Scientist: Which surface of 3-dehydroquinate dehydratase from Lactobacillaceae does this minibinder cover? Here are the sequences.

Target: MKKLANDLRKVLGNAVLLITFRTKKEGGNQELSDTNYFKLYSYVVANELSDLIDVELFHDKTGISKLLQLAHAKGIFVIMSSHDFKKTPAKSEIITRLHLMAANGADIAKIAVMPQNVADVLNLLEATYIAHKMLEIPLITMSMGDIGKISRISGQIFGSAVTFGAVGQISALGQISLANLKQDIQDLEI

Starting binder: MILKEVSFKSESGDDWEIILEEVDEDEYHVTVYLYGNQIMEAISNDEGRADVVFDHLKEFYKEF

Modelled complex:
């Protein structure tokens, strides 16, 4: 954790760039075949266009493994992500996804899920706590929507890397946590 | 503020648009649109690096 944070702080102390393609299955607007998904990210990595890339977990496992190896060979950090804009998976599934991201070699594991009720928020928070104790990489987890607001500001307590997102130039990284954190703190202080 | 913008048809005939925008002090977004729908984003604190990404994504998607 501290070593990765220090390495990222060194990179992020310079000009920082994050590239994200969000597939339709993960809340975006466009489906891509695995072939084209990996073609895009391989192009980004080969041309050293980015300091960080956001790679979705649910793609071909061989392709994921090769992409992460190529990125790391170029000194590019990898956020692995999973999104559910419709529901919150079971607590055990959330933990499993975070573990798989770490096992694939991700530098940061990210999950965002949509709560249907308060119990879903509690499940996300508990999953974060459990995964934080068992994993060596930073986690970014959030429960979306209005009922999920507490998850977006309580990350340090539950082991999400909100503190990591507050370091240096990270606000330029697509506002993974800093801009959302500022707004969420305001919303709670009503 | 929009700094650069390009619209083109790819090899397959799809309508693409790429926009380089300063959205806040020292925050630059390169956003890729297909038929007016955002599909991809690059975010940087450095205009020069964002400009390079804009040019690369234009060439990349022309072949789609």
């Amino acid at each position: 954790m501290k070593k990765l944070a220090n390495d990222l702080r060194k990179v992020l102390g310079n000009a920082v760039l994050l590239i994200t393609f969000r597939t339709k299955k993960e809340g975006g607007n466009q489906e891509l075949s695995d072939t084209n998904y990996f073609k895009l990210y391989s192009y980004v990595v080969a041309n050293e266009l980015s300091d960080l890339i956001d790679v979705e977990l649910f793609h071909d496992k061989t392709g994921i493994s090769k992409l992460l190896q190529l990125a790391h060979a170029k000194g590019i950090f990898v956020i692995m992500s999973s999104h559910d804009f419709k529901k919150t998976p079971a607590k055990s599934e959330i933990i499993t996804r975070l573990h798989l991201m770490a096992a694939n070699g991700a530098d940061i594991a990210k999950i965002a899920v949509m709560p249907q009720n308060v119990a879903d928020v509690l499940n996300l928070l508990e999953a974060t706590y459990i995964a934080h104790k068992m994993l060596e990489i930073p986690l970014i987890t959030m429960s979306m929507g209005d009922i999920g607001k507490i998850s977006r500001i309580s990350g340090q307590i539950f082991g999400s890397a909100v503190t990591f997102g507050a370091v240096g130039q990270i606000s330029a990284l697509g506002q993974i946590s800093l801009a959302n954190l500022k707004q969420d703190i305001q919303d709670l202080e009503i | 503020m929009i700094l650069k913008e390009v619209s083109f048809k790819s090899e397959s005939g799809d309508d693409w648009e790429i926009i380089l925008e300063e959205v806040d002090e020292d925050e630059y977004h390169v956003t890729v649109y297909l038929y007016g729908n955002q599909i991809m984003e690059a975010i940087s604190n450095d205009e020069g690096r964002a400009d390079v990404v804009f040019d690369h994504l234009k060439e990349f998607y022309k072949e789609f």

Colleague: It covers an exposed strand, L17 to R22, the helix carrying L40 and Y43, and nearby loops. The binder's fourth strand pairs with that strand, while its helix lies against the target's helix. The structures and outcomes we discuss are computed predictions, with nothing measured.

Scientist: Binder F60 rests against target K39, L40 and Y43. What does F60M do?

Colleague: It is predicted to diminish binding. Methionine reaches L40 and Y43 but loses K39, probably because a flexible chain covers this patch less fully than a flat ring.

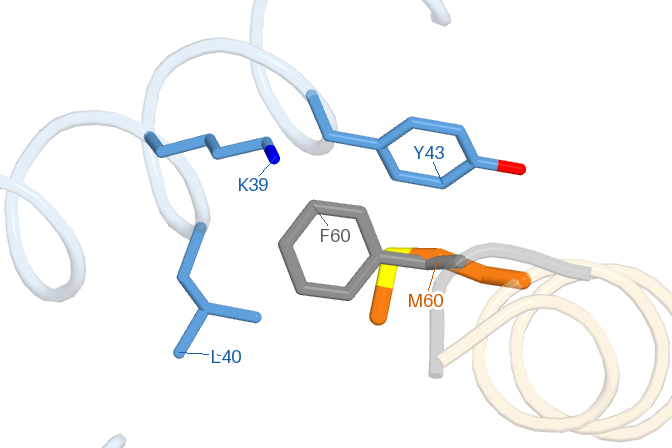
F60M beside target K39, L40 and Y43, with the old side chain gray, the new one orange and target residues blue. Each close-up shows one of several predicted models, with close polar atoms joined by dashes; the text follows the consensus of the predictions, so the two can differ.

Scientist: And F60A, at the same spot?

Colleague: That variant is also a poorer predicted binder. Alanine touches only Y43. Binder Y61 and F64 pick up target L40 and K39, but apparently cannot replace the ring.

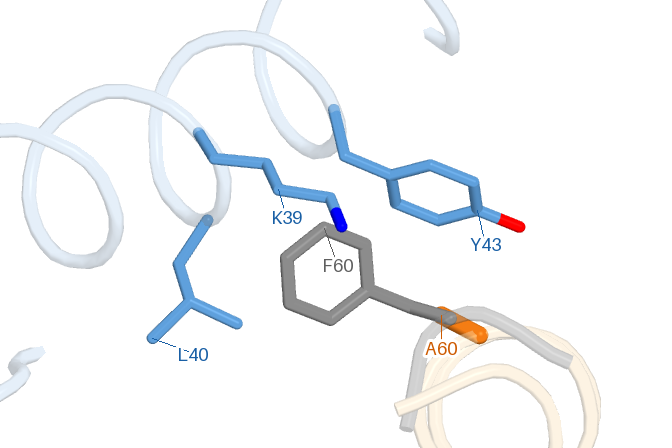
F60A with target K39, L40 and Y43.

Scientist: Binder H56 hydrogen-bonds to target Y43 and also contacts N47 and L49. What about H56L?

Colleague: Expect a much weaker binder. It has no reliable predicted placement, so new contacts are unknown. Leucine's side chain cannot hydrogen-bond, which may explain the loss.

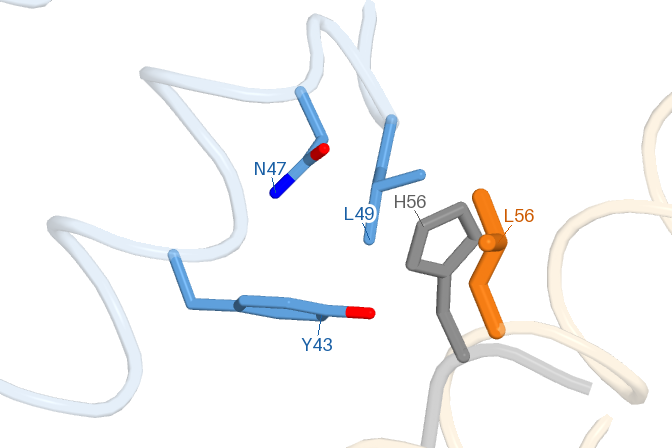
H56L with target Y43, N47 and L49.

Scientist: Take R49Y, V52I and F64Y together. Binder R49 forms a salt bridge with target D51, hydrogen-bonds to A15's backbone and leans on L17. V52 grazes target L49, and F64 meets N36.

Colleague: Predicted binding falls sharply, and the binder's position is uncertain. Losing the charge that pairs with target D51 is a plausible cause, though any of the mutations could contribute.

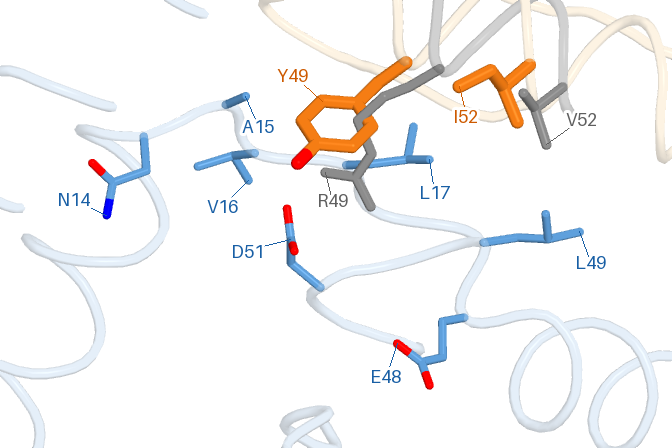
R49Y and V52I near target A15, L17, L49 and D51.

Scientist: What about L34E, R49L and H56Y? Binder L34 touches target Q30, while R49 and H56 hold target D51 and Y43.

Colleague: This is a far poorer predicted binder, with no dependable pose. It replaces both of the binder helix's polar anchors, which may be too much, but their effects cannot be separated from L34E's.

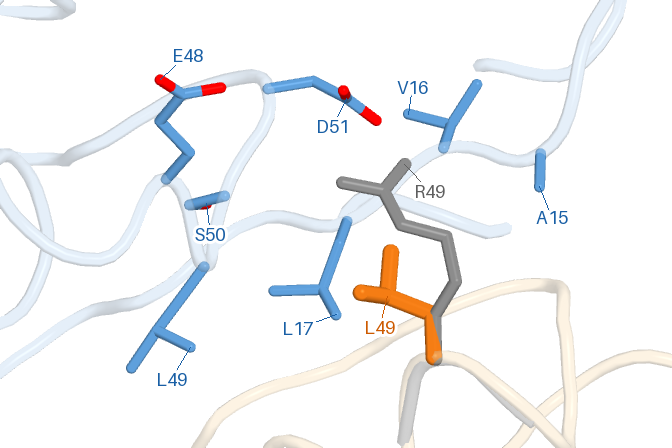
R49L near target A15, L17 and D51, with the variant laid onto the earlier design's pose.

Scientist: Next come E41Q, L57R and Y61L. Binder E41 pairs its backbone with target T20, L57 brushes L40, and Y61 brushes F21 and L40.

Colleague: They are predicted to diminish binding greatly, leaving the arrangement unresolved. Glutamine can offer the same backbone bonds, so I suspect the arginine's charge near hydrophobic L40, or the loss of the ring.

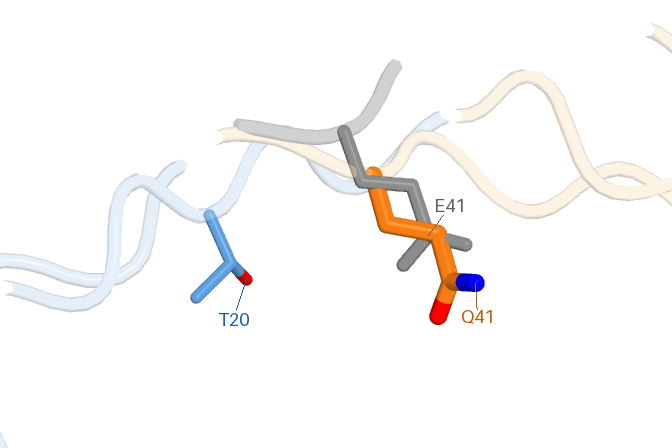
E41Q with target T20.

Scientist: How about I39Y, N45F and L57M? Binder I39 contacts target F21 and Q30, N45 touches A15 and hydrogen-bonds to V16, and L57 just reaches L40.

Colleague: Predicted binding is about unchanged, so we keep the starting design. The pose shifts: binder F45 meets target A5, R9 and V16, M57 meets L40 and Y43, and Y39 keeps only F21. Lost hydrogen bonds to target V16 and N29 may cancel the added packing.

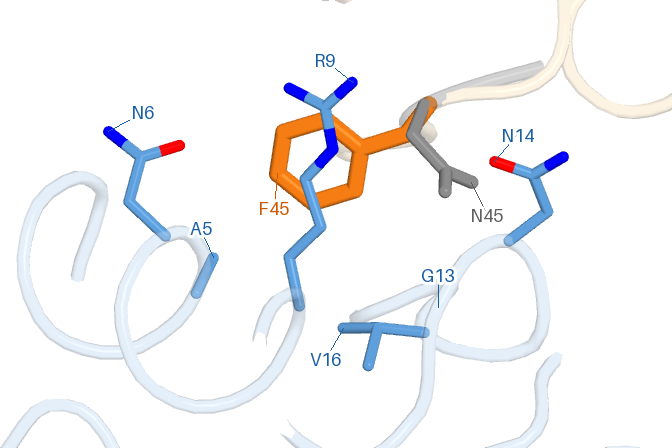
N45F near target A5, R9 and V16, with the old binder laid onto the new pose.

Scientist: Consider M40L, I43P and D46L. Binder M40 lies against target F21 and L40, I43 pairs with L18's backbone, and D46 touches A15.

Colleague: The variant is expected to be a weaker binder. Yet binder L40 adds target I19, P43 keeps a backbone bond to L18 and touches L178, and L46 moves to V16. Those contacts don't explain the decline. Proline lacks a backbone NH and may strain the strand.

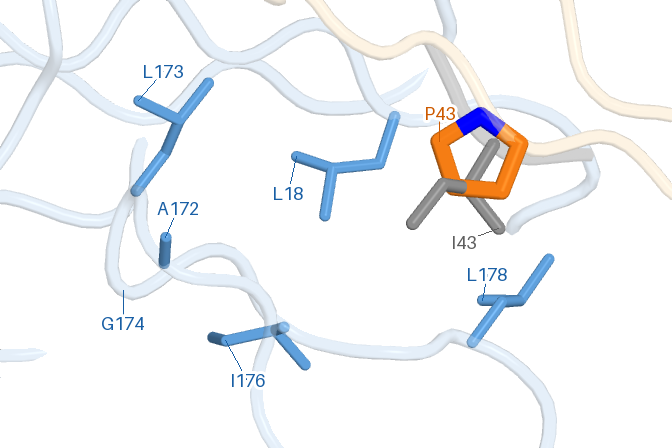
I43P with target L18, I176 and L178.

Scientist: Binder Q38 makes a hydrogen bond to target N29 involving the backbone. What happens with Q38N?

Colleague: It is predicted to boost binding, and this becomes the working design. The bond remains, and binder I43 now contacts target L178. The shorter amide may let the strand settle differently, though the local contacts give no clear reason.

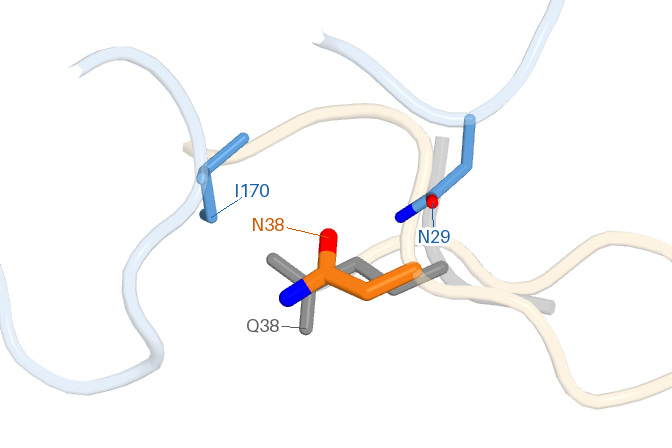
Q38N with target N29 and I170.

Scientist: On that design, binder S44 hydrogen-bonds to target V16's backbone and touches L17. What of S44Y?

Colleague: It is a much poorer predicted binder. Tyrosine keeps L17 and bonds to target L49's backbone, but binder residues 44 and 45 both lose their bonds to V16, and N38 loses N29. The bulky ring probably pries this end of the strand pair apart.

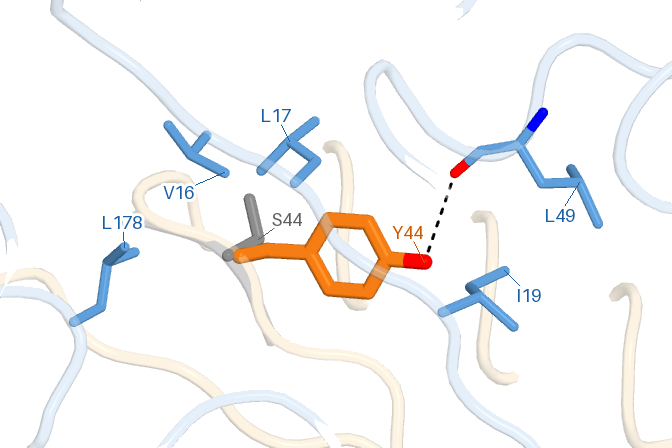
S44Y with target V16, L17 and L49.

Scientist: Now E27Q, E41R and A42S. Binder E27 skims target S177 and L178, E41 pairs with T20, and A42 sits on I19.

Colleague: Expect a far weaker binder, with no trustworthy placement. Serine puts a hydroxyl against hydrophobic I19, and the other mutations make the binder less negative. Either could be responsible.

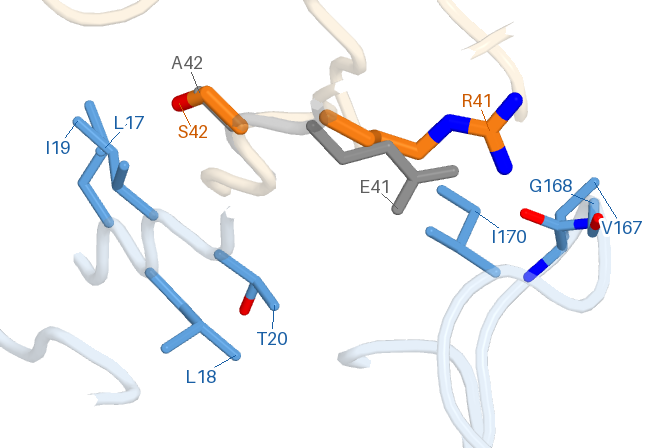
E41R and A42S near target I19 and T20, with the variant laid onto the earlier design's pose.

Scientist: And L34I, I39R and Y61K? Binder L34 contacts target Q30, I39 contacts F21 and Q30, and Y61 lightly meets F21 and L40.

Colleague: Together they are predicted to diminish binding sharply. Binder R39 bonds to the backbones of target R22 and N29, but I34 and K61 have no lasting contact, and F60 loses target K39. The new bonds seemingly cannot make up for the hydrophobic cover lost around F21.

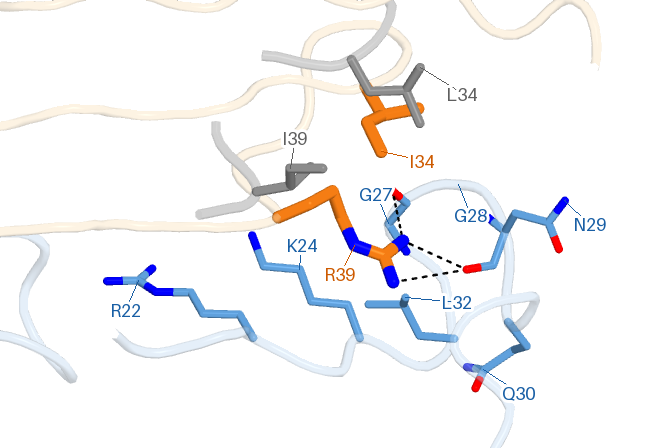
I39R and L34I near target R22, N29 and Q30.

Scientist: What about I43T, N45E and R49K? Binder I43 holds target L18 and L178, N45 bonds to N14 and V16, and R49 contacts L17 and D51.

Colleague: That gives a poorer predicted binder. The strand pairing survives, binder T43 bonds to target L178's backbone, E45 forms a salt bridge with K182, and K49 keeps the one with D51. However, N45's side-chain bonds and R49's contact with L17 disappear, so charge pairing may not substitute for fit.

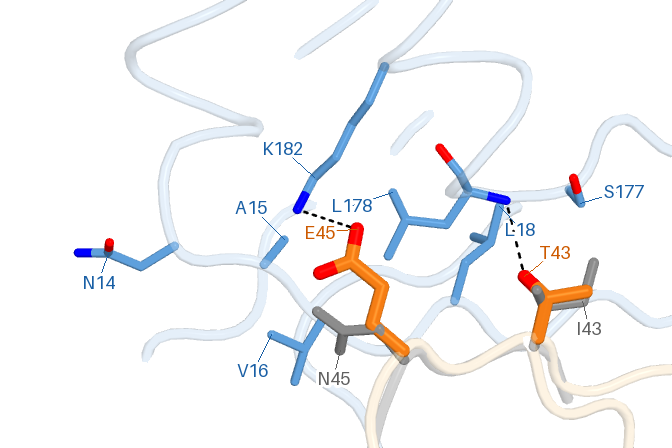
I43T and N45E with target V16, L18, L178 and K182.

Scientist: Take E5V, M40G and F64L. Binder E5 has no regular target contact, M40 lies against target F21 and L40, and F64 meets N36.

Colleague: This variant is expected to be a stronger binder and becomes the working design. V5 stays off the interface, L64 keeps N36, and G40 only skims target T20 and F21. Binder V32 now reaches F21, and I39 pairs with R22's backbone, although N38 loses N29. Removing methionine may let the strands close up, but no variant isolates that mutation.

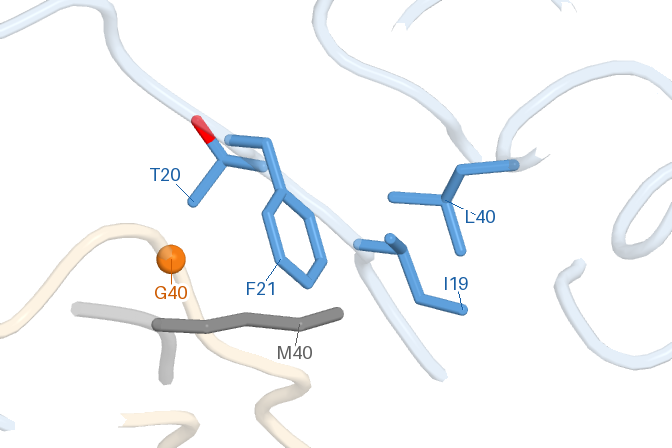
M40G with target I19, T20, F21 and L40.

Scientist: From there, what about G40Y, S44L and F60W? Binder G40 sits by target T20 and F21, S44 bonds to V16, and F60 covers K39, L40 and Y43.

Colleague: Binding is predicted to drop steeply, and no convincing pose emerges. Every mutation adds bulk, so crowding is likely. That would fit S44Y, though position 44 cannot be singled out here.

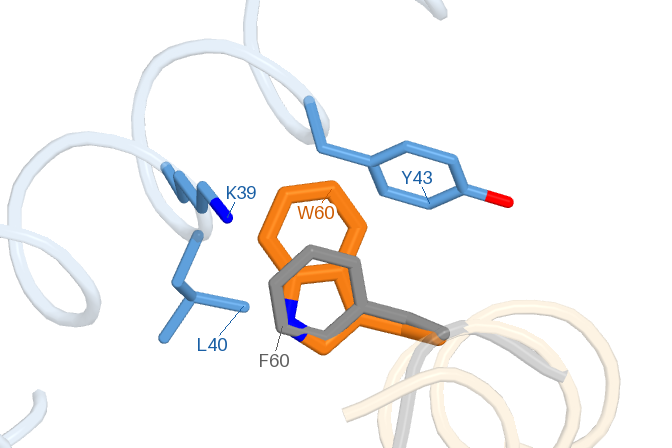
F60W near target K39, L40 and Y43, with the variant laid onto the earlier design's pose.

Scientist: And W16Y, F54Y and Y61F? Binder W16 and F54 make no persistent target contact, while Y61 now rests on target F21.

Colleague: The result is a better predicted binder, and all three are carried forward. Binder F61 contacts target F21, L32 and L40, Y16 grazes L32, and Y54 remains off the interface. Dropping the hydroxyl at 61 plausibly suits that hydrophobic cluster, though the other mutations may share the credit.

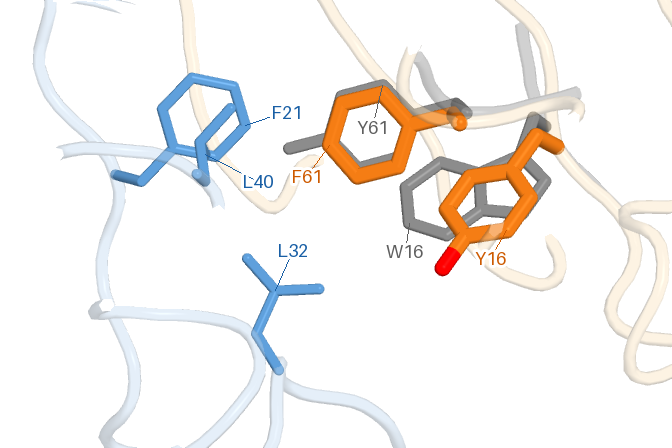
Y61F and W16Y with target F21, L32 and L40.

Scientist: Which design is best overall?

Colleague: That last one, carrying E5V, W16Y, Q38N, M40G, F54Y, Y61F and F64L. It is expected to be a much stronger binder than the starting design, and its interface is predicted with confidence.

Final binder: MILKVVSFKSESGDDYEIILEEVDEDEYHVTVYLYGNNIGEAISNDEGRADVVYDHLKEFFKEL

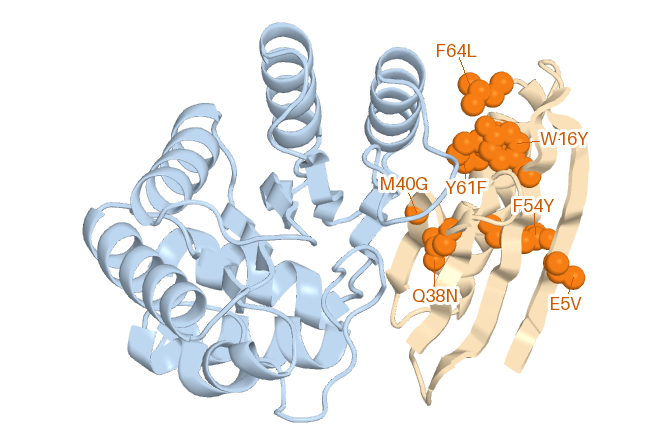
The final complex, with the target pale blue, the binder pale orange and side chains that differ from the start as orange spheres.

Scientist: So what does this target want from a binder?

Colleague: The predictions favor a strand whose backbone pairs with target R22, T20, L18 and V16, through binder positions 39, 41, 43 and 45. They favor a small serine at 44, and glycine at 40 in the combination tried. Target F21, L32 and L40 appear to want hydrophobic partners, supplied by binder V32, I39 and F61.

On the binder's helix, they favor phenylalanine at 60 and histidine at 56 against target Y43, with arginine at 49 reaching target D51 and L17. The clearest things to avoid are tyrosine at 44, leucine at 56, and methionine or alanine at 60. Charges beside the hydrophobic cluster and proline in the pairing strand also look unfavorable, though that evidence comes only from combined mutations.